# Designing a nanobody against a nuclear transport factor 2 family protein

The target is a nuclear transport factor 2 family protein from Rhodobacterales.

Target sequence: MTHPLPAPIAGYIEEDNAGGDTARWFAEDAEVRDEGSTHEGREAIATWKRAAHAAYDYRSAVTGVEPGAAEGQLIVTCHVTGSFPGGEVMLRYRFTLDDGLIARLEIAP

Starting nanobody, numbered sequentially along the chain: QVQLVESGGGLVQAGGSLRLSCAASGSKLGFYSTGWYRQAPGKQRELVAAIILYGVIKYADSVKGRFTLSRDNAKNTVYLQMNSLKPEDTAVYYCNVYRGGDYWGQGTQVTVSS

All structures and binding effects here are computed, not measured.

1. Y32I/I52F/L53I changes CDR1's Tyr32, which grazes target Tyr56, and two CDR2 residues: Ile52, against target Phe84, Pro85 and Val89, and Leu53, against target Tyr56 and Tyr58. The model says the interface weakens sharply. No reliable pose emerges. Phenylalanine may fit poorly in the isoleucine's space, though any of the mutations could be responsible.

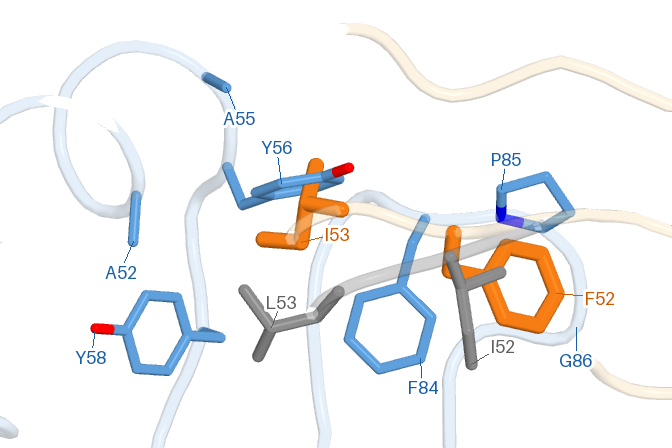
L53I and I52F overlaid on the earlier pose near target Tyr56, Tyr58 and Phe84, with old side chains gray, new ones orange and target residues blue. Dashes in these pictures mark polar contacts in a single prediction; the text counts only contacts that most of the models share.

2. F31Y/I52L/Y54L alters Ile52, Phe31 (brushing target Ala55) and Tyr54. That CDR2 tyrosine packs against target Asp34, Trp48, Leu91 and Ile107, hydrogen-bonds to Lys49 and Tyr58, and pairs backbones with Glu35. The modeling suggests much looser binding than the running best, with no dependable pose. Leucine probably cannot fill the ring's place.

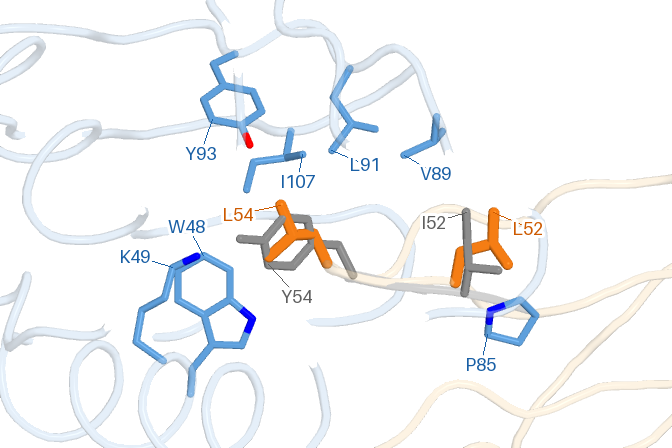
Y54L and I52L near target Trp48, Val89 and Leu91.

3. Y32H/G55F/N96T replaces Tyr32, Gly55 (just reaching target Glu35) and CDR3's Asn96, which has no steady contact. In the prediction, this hurts binding badly. The complex is too uncertain for contacts to explain why.

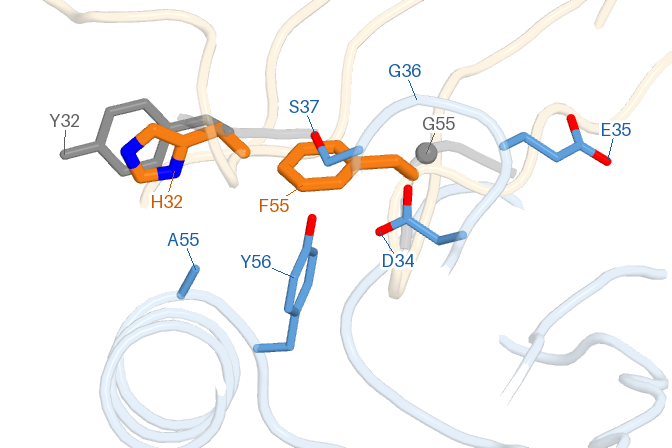
G55F and Y32H near target Glu35 and Tyr56.

4. S33P/Y54F/G55A changes Ser33, which rests on target Tyr56 and Pro85, along with Tyr54 and Gly55. The predicted verdict is an equivalent binder, so the starting design stays. Phe54 loses the hydroxyl's hydrogen bonds but keeps the backbone pairing and most of the packing, suggesting the ring matters more. Ala55's added contact with target Glu35 and a new backbone bond from Phe31 to target Tyr56 may compensate.

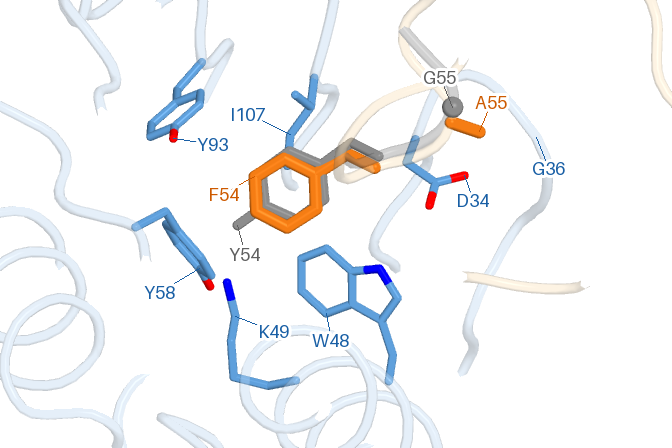
Y54F and G55A near target Trp48, Lys49 and Tyr58.

5. S33T/I52L/G55S edits both binder residues beside target Pro85 named so far, plus the glycine by target Glu35. Predicted binding suffers greatly, and no convincing pose appears. I52L recurs from design 2, hinting that side-chain shape matters there as well as hydrophobicity.

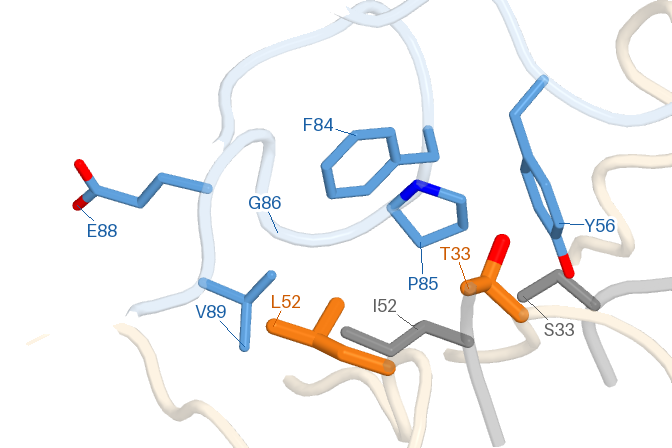
I52L and S33T near target Phe84, Pro85 and Val89.

6. F31T/Y32N/G55D puts polar side chains at light contacts with target Ala55, Tyr56 and Glu35, respectively. With these mutations, the nanobody is expected to bind far worse. The pose is unresolved, but Asp55 could be repelled by target Asp34 and Glu35.

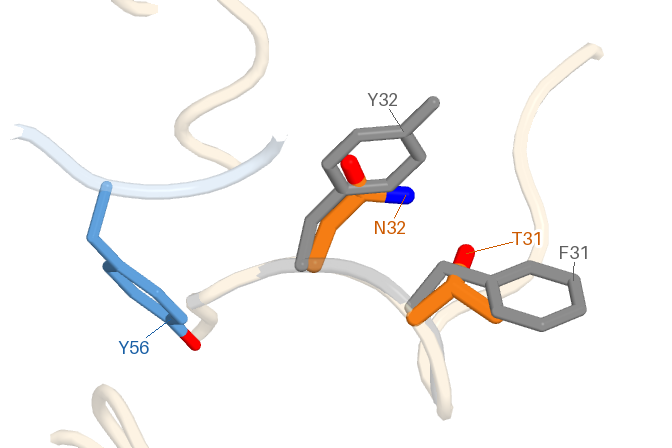
F31T and Y32N overlaid on the earlier pose near target Tyr56.

7. F31L/Y54N/V56M changes Phe31, the extensively packed Tyr54, and Val56, which lies against target Leu91 and Pro109. The model says the interface is much weaker and offers no trustworthy pose. Losing the ring at binder position 54 is again a plausible cause.

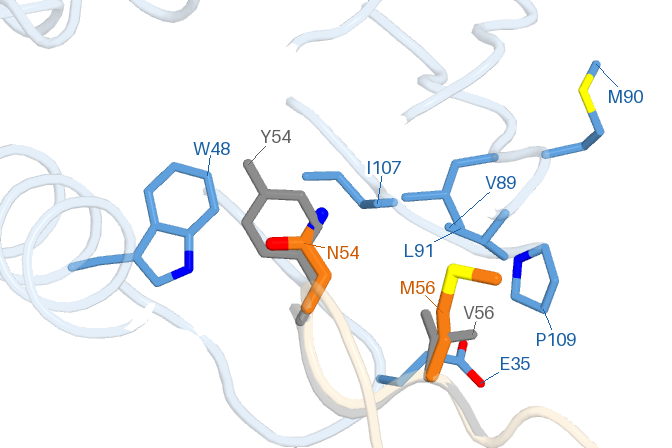
Y54N and V56M overlaid on the earlier pose near target Trp48, Leu91 and Pro109.

8. K28I/Y98L/R99D replaces CDR3's Tyr98, which packs against target Ser83, and two residues without steady contacts. The modeled complex suggests tighter binding, making this the running best. Leu98 only skims target Ser83 and Phe84, while Ile28 and Asp99 make no lasting contact. These contacts don't explain the gain; loop shape or reduced positive charge might.

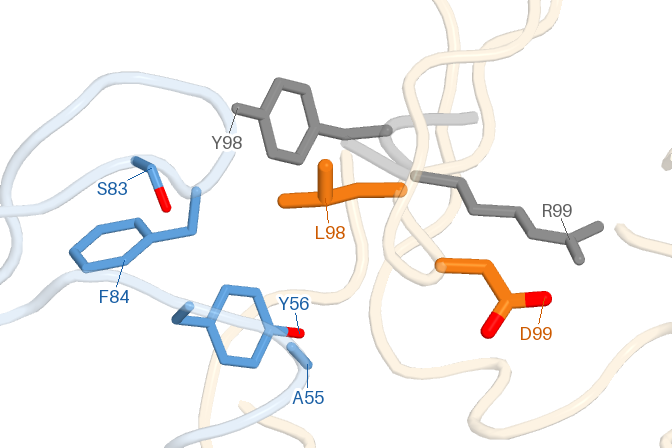
Y98L and R99D near target Ser83 and Phe84.

9. S33V/L53I/K58I alters Ser33, now backbone-bonded to target Tyr56; Leu53, now among target Tyr56, Tyr58 and Phe84; and Lys58, which touches target Gly86 and hydrogen-bonds to Glu88's backbone. In the prediction, this neither helps nor hurts, and design 8 stays. Val33 packs on target Tyr56 and Pro85, Ile53 keeps the same partners, and Ile58 makes only glancing contacts. Added packing may offset the lost hydrogen bonds.

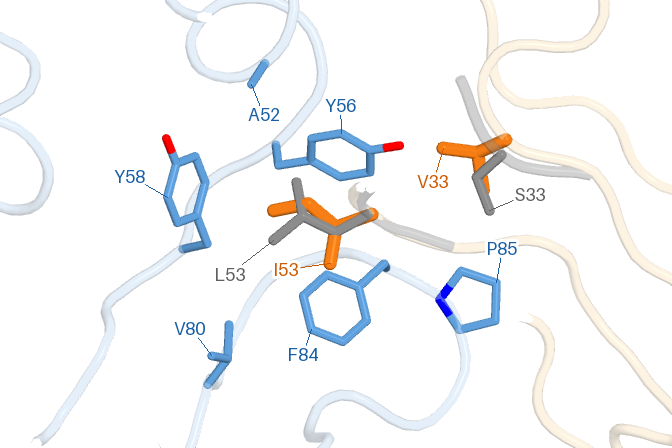
L53I and S33V near target Tyr56, Phe84 and Pro85.

10. Y32N/L53I/I57K changes Leu53, the noncontacting Ile57, and Tyr32, which now packs against target Ala51, Ala55 and Tyr56. The computed verdict is a comparable binder, leaving design 8 in place. Asn32 retains the tyrosine's backbone bond to target Tyr56, Ile53 keeps its aromatic neighbors, and Lys57 has no steady partner. The ring at binder position 32 appears dispensable.

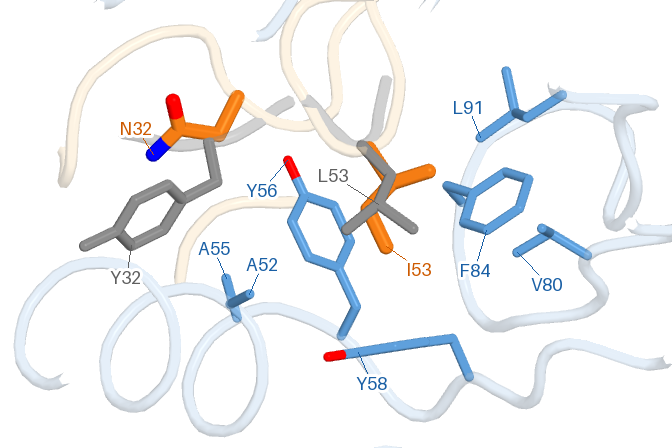
L53I and Y32N near target Ala55, Tyr56 and Tyr58.

11. L53R/Y54D/L98T puts charges at two well-packed CDR2 positions and replaces the leucine skimming target Ser83 and Phe84. Predicted binding suffers severely, with no credible pose. Burying charges against aromatic and aliphatic side chains is probably costly.

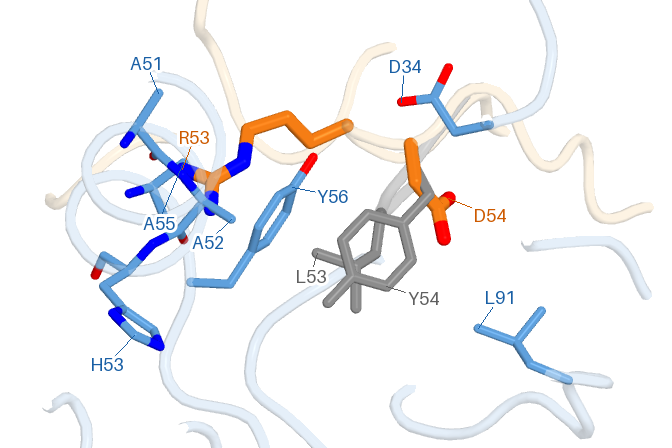
Y54D and L53R overlaid on the earlier pose near target Asp34, Tyr56 and Leu91.

12. Y32N/L53I/G101R revisits two residues against target Tyr56 and changes CDR3's Gly101, which has no steady contact. This design is expected to bind better and becomes the running best. Asn32 keeps the backbone bond and packs on target Ala55 and Tyr56, while Ile53 holds its partners. Compared with design 10, the gain comes from adding Arg101, keeping Ile57, or both, though contacts explain neither.

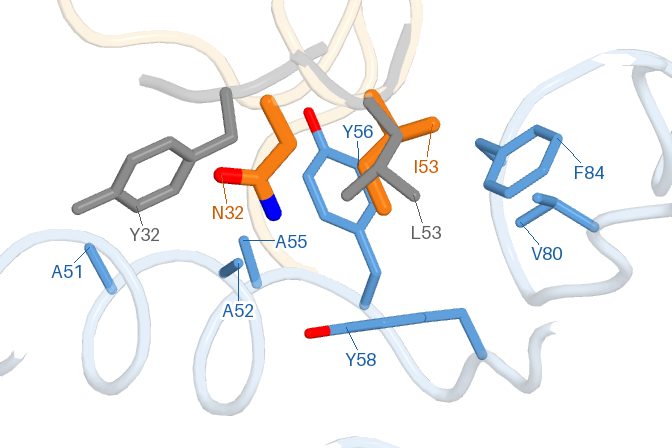
L53I and Y32N near target Ala55, Tyr56 and Phe84.

13. S33A/Y54W/G55F changes Ser33, against target Pro85, Tyr54, against target Trp48 and Leu91, and Gly55, beside target Glu35. The model says the interface weakens. Ala33 gains a backbone bond to target Tyr56, and Phe55 covers target Asp34, Glu35 and Gly36. Trp54, however, loses target Leu91 and the bond to Lys49, suggesting the larger rings seat less well.

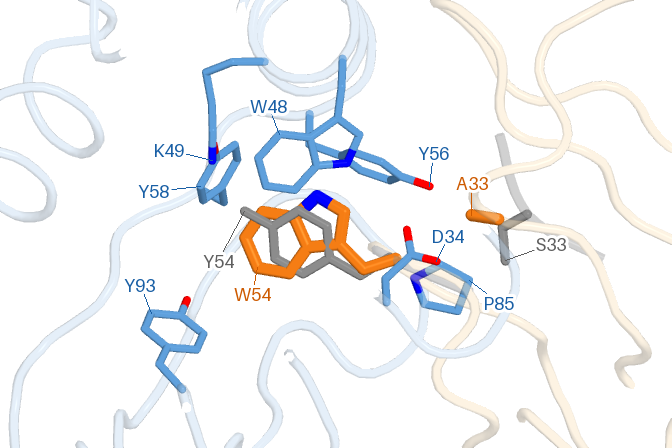
Y54W and S33A near target Trp48, Lys49 and Pro85.

14. I53L/V56I/L98Y restores two starting residues, one among the target's aromatics and one near its Ser83, and enlarges Val56 beside target Leu91 and Pro109. The modeled complex suggests looser binding. Leu53 keeps the same partners and Ile56 adds target Glu35 and Ala108, but Tyr98 only brushes target Ala55. Leaving the Ser83 loop may be the cost.

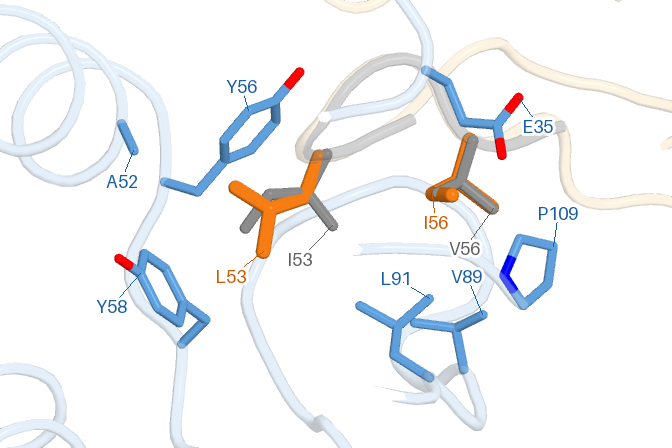
I53L and V56I near target Tyr56, Leu91 and Pro109.

15. A50T/I52V/I53L changes Ala50 and Ile52, both against target Pro85, and Ile53, which reaches target Phe84. In the prediction, this hurts binding greatly. Thr50 still touches target Pro85, but Val52 and framework Leu47 lose it, and Leu53 loses target Phe84. A shorter side chain at 52 and a bulkier one at 50 probably spoil the fit around this loop.

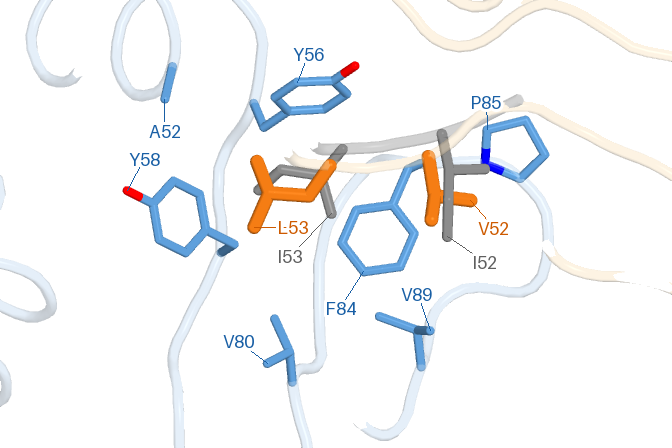
I53L and I52V near target Phe84, Pro85 and Val89.

16. I28K/I53L/L98Y reverts the noncontacting Ile28 and two residues that reach target Phe84. The predicted verdict is an impaired binder. Leu53 loses target Phe84, and neither Lys28 nor Tyr98 makes steady contact. Design 14 shares I53L/L98Y, which points to that pair without separating its members.

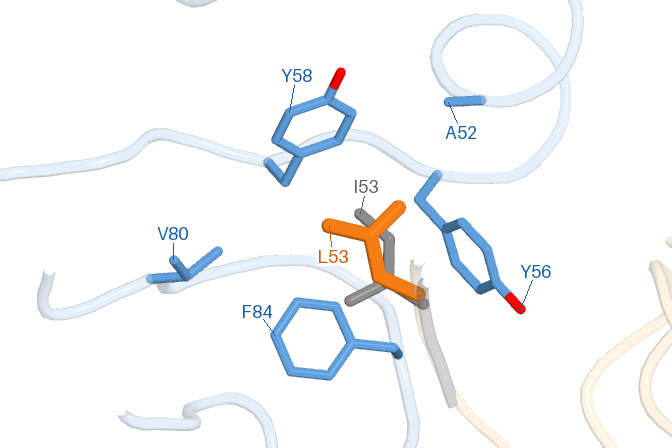
I53L near target Tyr56, Tyr58 and Phe84.

17. G30S/S33V/K58I changes the noncontacting Gly30, Ser33 against target Pro85, and Lys58 by target Gly86 and Glu88. Predicted binding improves, giving a new running best. Val33 spans target Tyr56, Phe84 and Pro85, Ser30 makes no steady contact, and Ile58 gives up the hydrogen bond. Leu98 also settles against target Tyr56 and Ser83. Fuller hydrophobic packing may explain the gain, but S33V/K58I brought none in design 9, so Ser30 or the changed background probably matters.

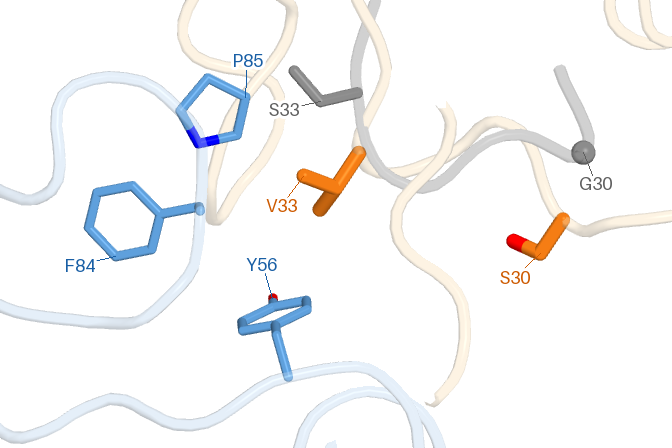
S33V and G30S near target Tyr56, Phe84 and Pro85.

Design 17 is the overall best, with a confidently modeled interface and far better predicted binding than the start. It carries K28I/G30S/Y32N/S33V/L53I/K58I/Y98L/R99D/G101R.

Final sequence: QVQLVESGGGLVQAGGSLRLSCAASGSILSFNVTGWYRQAPGKQRELVAAIIIYGVIIYADSVKGRFTLSRDNAKNTVYLQMNSLKPEDTAVYYCNVLDGRDYWGQGTQVTVSS

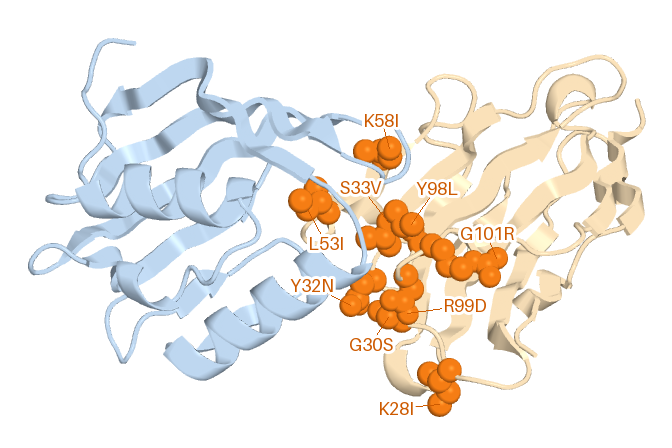
The final complex, with the target pale blue, the binder pale orange and side chains that differ from the start as orange spheres.

The predictions favor a binder that covers two neighboring patches. One, lined by target Trp48, Leu91, Tyr93 and Ile107, takes tyrosine or perhaps phenylalanine at binder position 54, backbone-paired with target Glu35. The other, around target Tyr56, Tyr58, Phe84 and Pro85, takes compact hydrophobic side chains: Val33, Ile52, Ile53 and Leu98, with Leu47 and a small Ala50 against the proline. At the edges, binder Val56 meets target Pro109, and Gly100 pairs backbones with target Ala55.

The predictions disfavor replacing binder Ile52, putting nonaromatic residues or tryptophan at 54, going beyond alanine at 55, restoring Tyr98, and burying charge at 53 or 54. Because mutations came in groups, these preferences remain inferences.